A phenylalanine on a helix, flanked in the sequence by an aspartate and a pair of lysines, makes a handy landmark on this target, the molybdopterin synthase sulfur carrier subunit from Bacteroidota. The binder is an antibody Fv.

Target sequence: MQIVTVNILFFGITKDLAGKQRMQMQLPAKSTVADFKKALYHAHPALISMNSMAVAVNSEYAFDDQLIEENDEIALIPPVSGG

Starting Fv: VH: QVQLPESGPRLVKPSETLSLTCSVSGESISSNLNSWTWIRQHPGKGLEWIGNINHRGSRHYSPSLKTRLTISIDTSKNQFYLRLNSATAADTAVYYCARGLALFKVEDGEDGTIDVWGQGTTVTVSS VL: DIVMTQSPLSLPVTPGEPASISCRSSQSLLEGGIFNFLDWYLQKPGQSPQLLIYLESWQGSGVPDRFSGSGSGTYFTLKISRVEAEDVGVYYCMQRLHGLPTFGQGTKVEIK

Structure prediction before any mutation:
């Protein structure tokens, strides 16, 4: 089976909720950002309290259907309410 | 392509130590968050998970074998090992080494999906 | 201790027909409401086991589409939509959530 390993970056409140600044996750090759989000919330349920978070992959906002690649750096970004 | 040939003596006398080597080829034993696993199968029976080790030295052993079992790793040789002390006829089995992948987990190389299996080696414990 | 129970233990099949194997666990394998930590393996005659399905329904690499997994919690099913002669062998489920991994006792699939 082909896998990819990603690096997850936590800042501010997400660092406090996760208890770490960085961690790694292995995913099957061709996993999406949506798959990543599901796995992350499963591993750290406290992050669900941040509501619908967006993710940045290599410093750019990522769509849910975007594929995850080897050594991607994934940061959690709280949604900004416009209203 | 990852391959996991097992090697070691096929006949072991009772009370002696059963020792097997798994040689990992096609990737480094230190890469990824893998758990290097031993599984056995008694004649005519199902699969039995025995134990694992990762390259950082974390180990998990089946409770039924824990007092006799040692799993070790040598990253410089790209190999991991099974030692089962005080062998009895009940240890007669086919022994498989295997790769476990910690998929969708954020913890280091613990238990995982077994995606690559060795060909298996039969060990008979008999006088 | 978690107990994994497969049914049936022996399954005679006719090529071209569907087949279904069940696996029951004594404790839920659903973690966090998201993933079921239940994998399926096939051991063909004279061969090492091979991965078919992982995490309840994810298809292993190179595994034909006729194999599918379903279920949740304590009850899981492996289905073969159209059995082929090459599908004979012993099928095992394995849990990897509670304590150390545990295999079911196996389901022997053979052509009748």
């Amino acid at each position: 089976m082909q896998i990819v390993t990603v690096n997850i970056l936590f800042f501010g409140i997400t660092k406090d909720l996760a208890g770490k600044q960085r961690m790694q996750m292995q995913l099957p090759a061709k996993s999406t950002v949506a798959d990543f989000k599901k796995a992350l919330y499963h591993a750290h349920p406290a992050l669900i309290s941040m509501n619908s978070m967006a993710v940045a992959v290599n410093s750019e906002y990522a769509f849910d259907d975007q594929l995850i690649e080897e050594n991607d750096e994934i940061a959690l970004i709280p949604p900004v309410s416009g209203g | 392509q990852v391959q996991l040939p097992e090697s070691g003596p096929r006949l072991v006398k009772p009370s002696e130590t059963l020792s097997l080597t798994c040689s990992v080829s096609g990737e480094s034993i230190s890469s990824n968050l893998n758990s290097w696993t031993w599984i056995r199968q008694h004649p005519g029976k199902g699969l039995e998970w025995i134990g694992n080790i990762n390259h950082r030295g974390s180990r998990h052993y089946s409770p039924s074998l824990k007092t006799r079992l040692t799993i070790s790793i040598d990253t410089s040789k790209n190999q991991f090992y099974l030692r089962l002390n005080s062998a009895t006829a009940a240890d007669t089995a086919v022994y498989y080494c295997a790769r476990g992948l910690a998929l969708f987990k954020v913890e280091d190389g613990e238990d995982g999906t077994i995606d690559v299996w060795g060909q298996g080696t039969t060990v008979t414990v008999s006088s | 201790d978690i107990v994994m129970t497969q049914s049936p233990l022996s399954l005679p099949v006719t090529p071209g027909e569907p087949a279904s194997i069940s696996c029951r666990s004594s404790q839920s394998l659903l973690e966090g409401g998201i993933f079921n930590f239940l994998d399926w393996y096939l051991q063909k005659p004279g061969q090492s086991p091979q991965l078919l399905i992982y995490l309840e329904s994810w298809q292993g690499s190179g595994v034909p589409d006729r194999f599918s997994g379903s279920g949740s919690g304590t009850y899981f099913t492996l289905k073969i939509s159209r059995v082929e002669a090459e599908d004979v062998g012993v099928y095992y489920c394995m849990q990897r959530l509670h304590g150390l991994p545990t295999f079911g006792q196996g389901t022997k699939v053979e052509i009748k």

Every structure and binding outcome here is computed rather than measured. Numbering is sequential along each chain, with no antibody scheme applied. Binder residues are marked VH or VL, and unmarked ones are the target's.

The first mutant is VH F104K, in CDR-H3. The starting Fv has no reliable placement on the target, so the phenylalanine's contacts are unknown. Under this mutation, the interface is predicted to weaken. The mutant cannot be placed reliably either, so contacts offer no explanation.

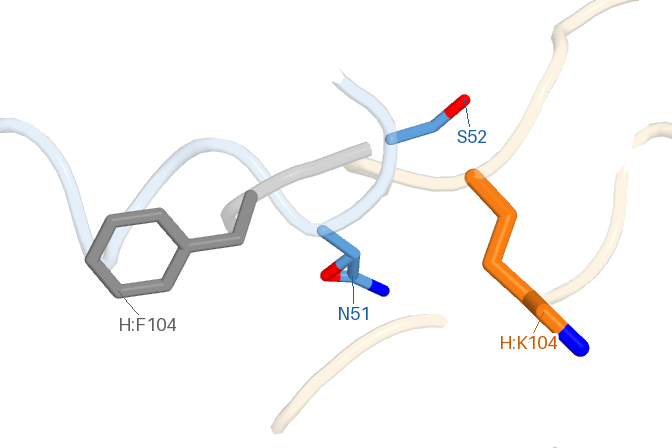
VH F104K near Asn51 and Ser52, with the old binder laid onto the new pose, the old side chain gray, the new one orange and target residues blue. In every panel, a dashed line is a polar contact in that particular model; the text follows the consensus of the predictions, so the two can differ.

VL Y54W enlarges a framework aromatic whose contacts are likewise unknown. The computed call is weaker binding than the start. There is still no dependable pose to suggest why.

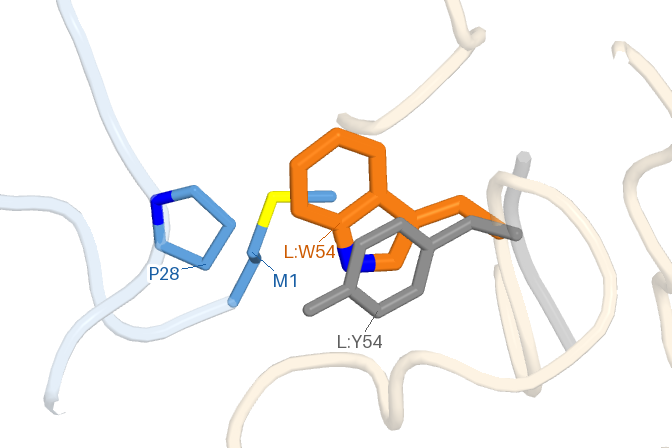
VL Y54W with Met1 and Pro28.

VH L33D in CDR-H1 comes together with VH V106F in CDR-H3, neither old residue having known contacts. If both were made, binding would be expected to improve. A credible pose now appears, with VH Phe106 nestled among Phe10, Met23, Met25, Phe36, Ala39, Leu40 and Ala43, while VH Asp33 makes no lasting contact. The ring plausibly anchors the Fv in this hydrophobic pocket between strands and helix, though the two mutations are not tested separately. Both are carried forward.

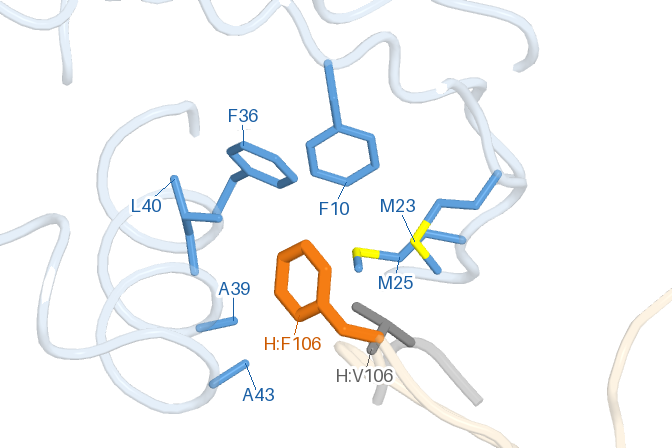
VH V106F with Phe10, Met23, Met25, Phe36, Ala39, Leu40 and Ala43.

VH L101H replaces a CDR-H3 leucine that rests on Met1 and Ile3. With histidine there, the modelled interface becomes far weaker than in the best design so far. The pose is no longer well defined, probably because a polar ring is a poor partner for those greasy side chains.

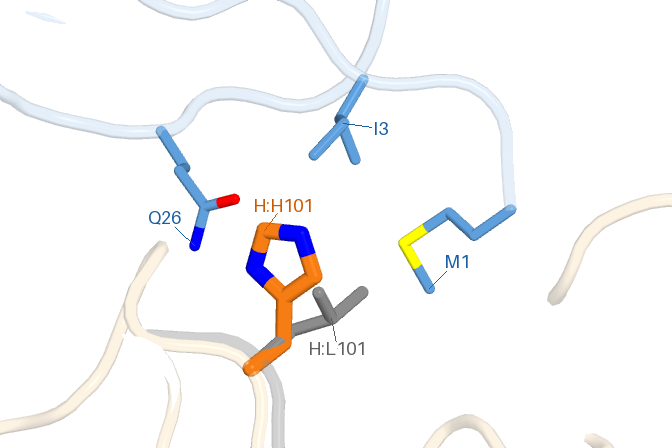
VH L101H laid onto the earlier pose, with Met1, Ile3 and Gln26.

VL G33D puts an acid on a CDR-L1 glycine that has no persistent target contact. The prediction is improved binding. The aspartate has no persistent contact either, so the interface does not explain the gain. This mutant becomes the best design so far.

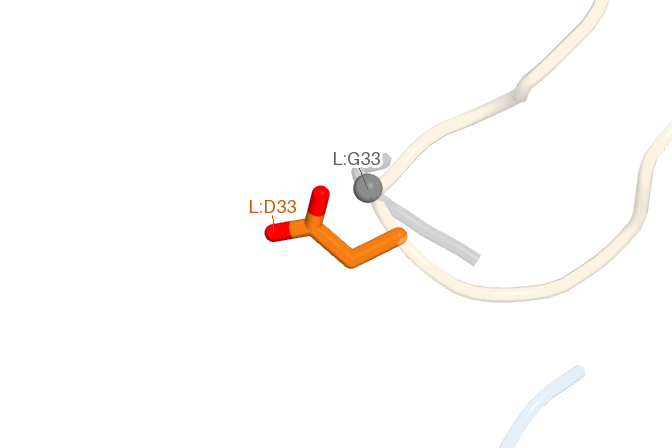
VL G33D, with no target residue close enough to draw.

VL G32F changes the neighbouring glycine, which just grazes His42. If it were made, predicted binding would be severely compromised. The Fv loses its defined placement. A bulky ring may not fit so near the helix, or the loop may need glycine's backbone freedom.

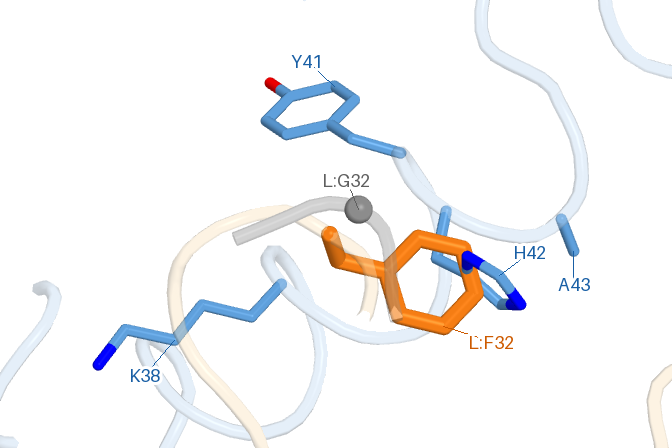
VL G32F laid onto the earlier pose, with Lys38, Tyr41, His42 and Ala43.

VH F104M is paired with VL E31I in CDR-L1. VH Phe104 shares a backbone-to-backbone hydrogen bond with Gln26 and lies against Leu27, Pro28, Asp35, Phe36 and Ala39, while VL Glu31 touches and hydrogen-bonds to His42. Under these mutations, the interface is predicted to become much weaker. No reliable pose remains. The lost ring, the lost polar contact or both could be responsible.

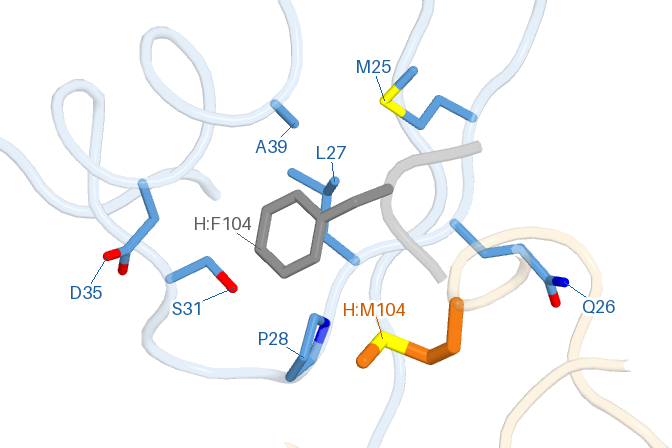
VH F104M laid onto the earlier pose, with target residues including Gln26, Leu27, Pro28, Asp35 and Ala39.

VL I34V trims a CDR-L1 isoleucine that leans on Lys38 and His42. The computed call is about level with the best design so far. Valine reaches the same residues, suggesting that the extra carbon adds little. The isoleucine stays.

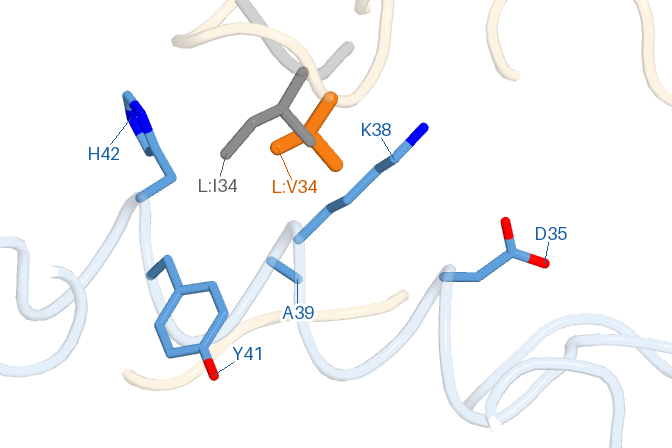
VL I34V with Asp35, Lys38, Ala39, Tyr41 and His42.

VL S61I alters a CDR-L2 serine that sits against Met1. If it were made, binding would be expected to suffer. Isoleucine keeps Met1 and adds Gln2, but VH Phe106 loses touch with Phe10. Extra bulk at the edge may shift the Fv enough to loosen that ring in its pocket, so a new local contact need not be a net gain.

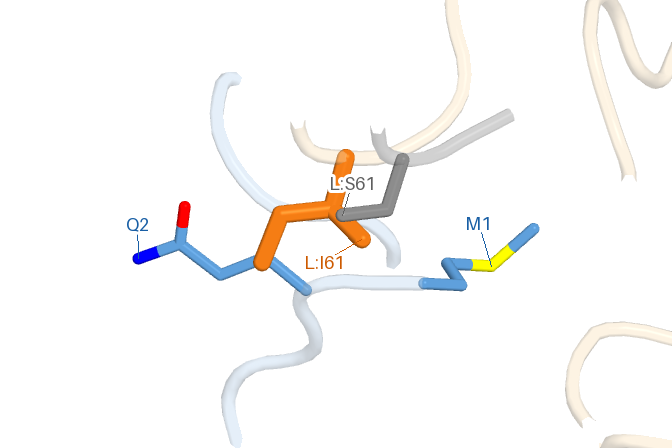
VL S61I with Met1 and Gln2.

VH F104Q changes only the CDR-H3 phenylalanine that bonds to Gln26 and spans Leu27, Pro28 and the helix. With glutamine there, the modelled interface becomes far weaker, and the pose turns uncertain. Glutamine could make the same backbone hydrogen bond, so the likely loss is the ring's broad nonpolar surface, which may also hold that backbone in position.

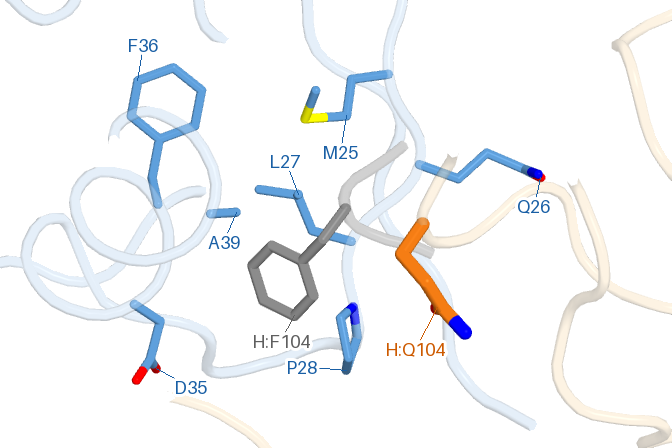
VH F104Q laid onto the earlier pose, with Met25, Gln26, Leu27, Pro28, Asp35, Phe36 and Ala39.

VL E31A with VL G32F changes both the glutamate that hydrogen-bonds to His42 and the glycine that brushes it. The prediction is greatly weakened binding, with no trustworthy pose. VL G32F does similar damage alone, so this says little about the glutamate.

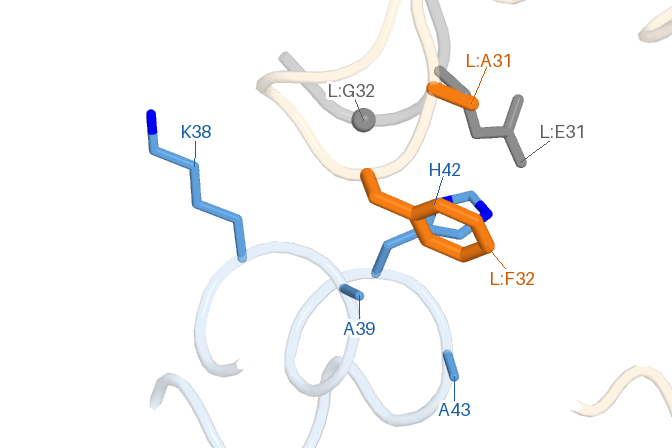
VL G32F and VL E31A laid onto the earlier pose, with Lys38, Ala39, His42 and Ala43.

VH N34L swaps out a CDR-H1 asparagine that hydrogen-bonds to Gln26. If it were made, predicted binding would fall sharply. The Fv's position becomes unreliable. Leucine is similar in size but has no amide, which points to the lost hydrogen bond.

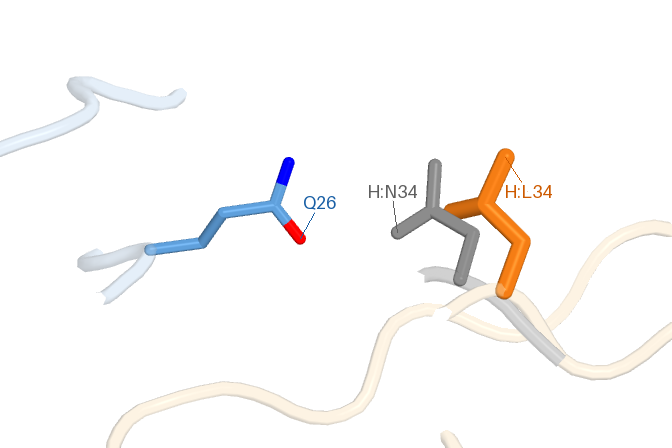
VH N34L with Gln26.

VH T113Y enlarges a CDR-H3 threonine that only skims Met1. Under this mutation, the interface is expected to become much weaker. No clear pose survives. Perhaps tyrosine crowds the target's N-terminus or disturbs the loop's shape, since losing so light a contact hardly explains the drop.

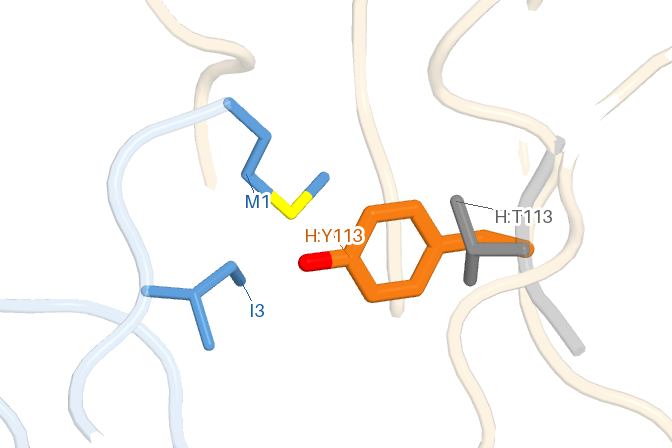
VH T113Y laid onto the earlier pose, with Met1 and Ile3.

VH R59T, at a CDR-H2 arginine with no lasting target contact, is combined with VL G32F at the glycine beside His42. The computed call is far weaker binding, without a dependable pose. VL G32F could account for all of it, leaving the effect of VH R59T unknown.

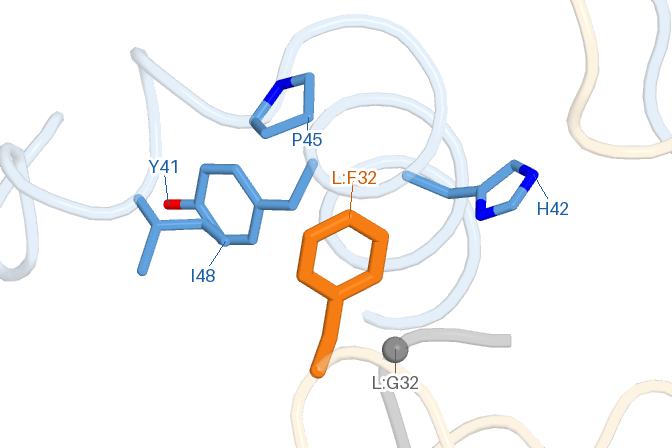
VL G32F with Tyr41, His42, Pro45 and Ile48.

VH N34L and VL I34V together change the asparagine bonded to Gln26 and the isoleucine on Lys38 and His42. If both were made, modelled binding would be compromised. The pose holds, and VL Val34 keeps its partners, but VH Leu34 merely grazes Gln26 and the backbone of VH Ala102 loses its own hydrogen bond to that residue. The asparagine may therefore support a small polar network. Why the pair fares less badly than VH N34L alone is unclear.

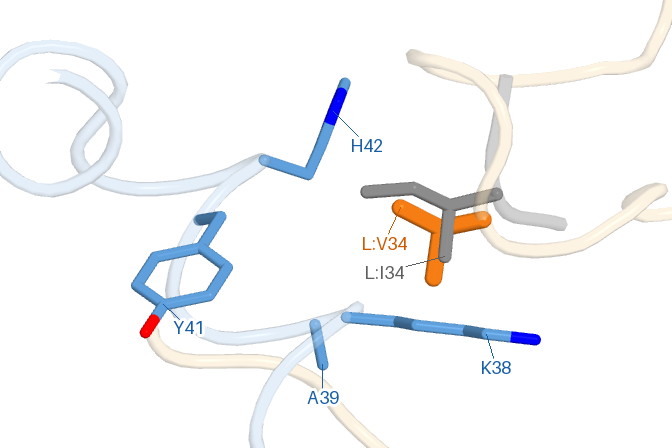
VL I34V with Lys38, Ala39, Tyr41 and His42.

VH F106I replaces the CDR-H3 ring in the pocket lined by Phe10, Met25, Phe36 and their neighbours. With isoleucine there, the predicted interface becomes far weaker, and the Fv has no settled position. Hydrophobicity alone seems insufficient: like the original valine, this smaller, branched side chain probably cannot fill the space.

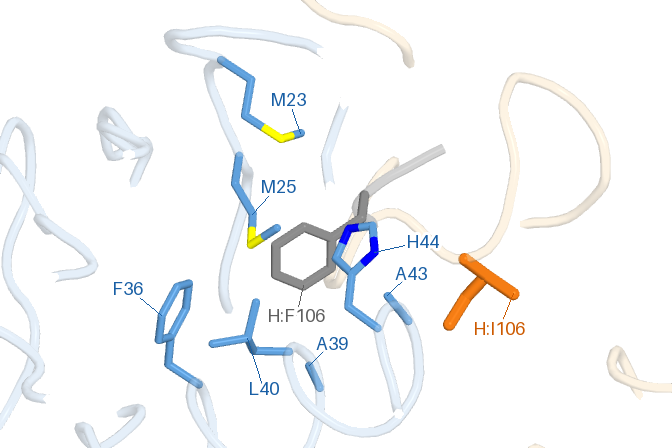
VH F106I laid onto the earlier pose, with target residues including Met23, Met25, Phe36, Ala39 and Leu40.

VL N36K adds a positive charge at a CDR-L1 asparagine that makes no consistent target contact. The prediction is greatly improved binding. The lysine makes no consistent contact either, but VL Asp33 now rests against Lys38 in a salt bridge, and the backbone of VH Phe106 hydrogen-bonds to Lys20. Meanwhile VL Glu31 gives up its packing against His42, and VL Ile34 leaves Lys38. The effect looks indirect, perhaps a reshaping of CDR-L1 that brings the aspartate into play. The mutation is kept.

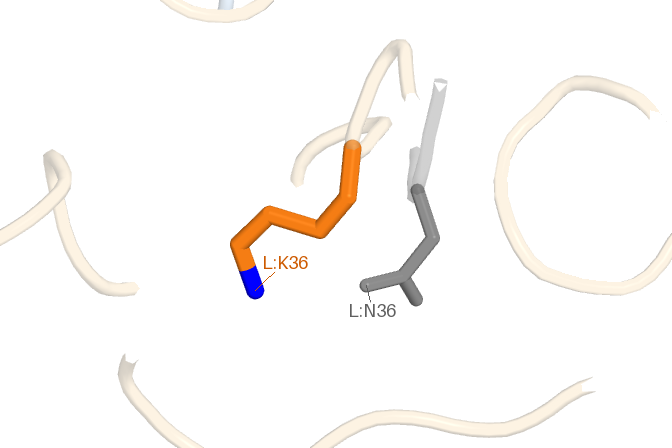
VL N36K, with no target residue close enough to draw.

That mutant is the best overall. It carries VH L33D, VH V106F, VL G33D and VL N36K, has a confidently modelled interface, and is predicted to bind far better than the start.

Final Fv: VH: QVQLPESGPRLVKPSETLSLTCSVSGESISSNDNSWTWIRQHPGKGLEWIGNINHRGSRHYSPSLKTRLTISIDTSKNQFYLRLNSATAADTAVYYCARGLALFKFEDGEDGTIDVWGQGTTVTVSS VL: DIVMTQSPLSLPVTPGEPASISCRSSQSLLEGDIFKFLDWYLQKPGQSPQLLIYLESWQGSGVPDRFSGSGSGTYFTLKISRVEAEDVGVYYCMQRLHGLPTFGQGTKVEIK

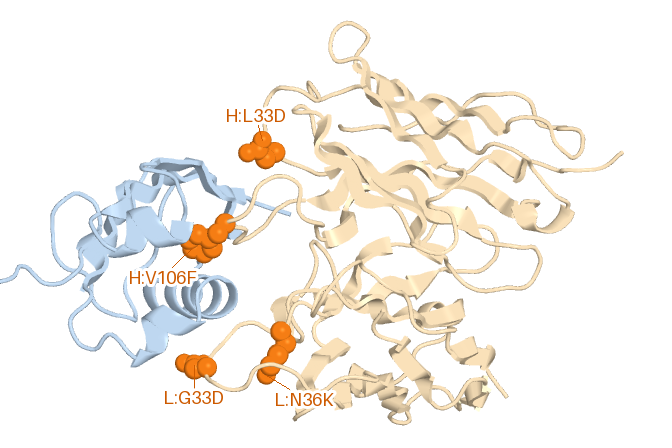
The whole final complex, with the target pale blue, the binder pale orange and side chains that differ from the start as orange spheres.

Against this target, the predictions favor a hydrophobic CDR-H3 with phenylalanines at two positions: VH Phe106 in the pocket of Phe10, Met25, Phe36, Ala39, Leu40 and Ala43, and VH Phe104 between Pro28 and the helix. VH Leu101 covers Met1 and Ile3, while Gln26 takes hydrogen bonds from VH Asn34 and the CDR-H3 backbone. In CDR-L1 they favor VL Asp33 opposite Lys38, accompanied by VL Lys36, with glycine at VL 32 and a branched aliphatic residue at VL 34. VL Phe35, VL Phe37, VL Tyr54 and VL Trp58 supply further aromatic packing, though their individual roles in this pose are untested.

The predictions disfavor giving up either CDR-H3 ring, making VH 101 polar, or replacing the amide at VH 34 with a hydrocarbon. They also disfavor bulk at VL Gly32, VL Ser61 and VH Thr113, where a small side chain near the target does not mean there is room for a larger one.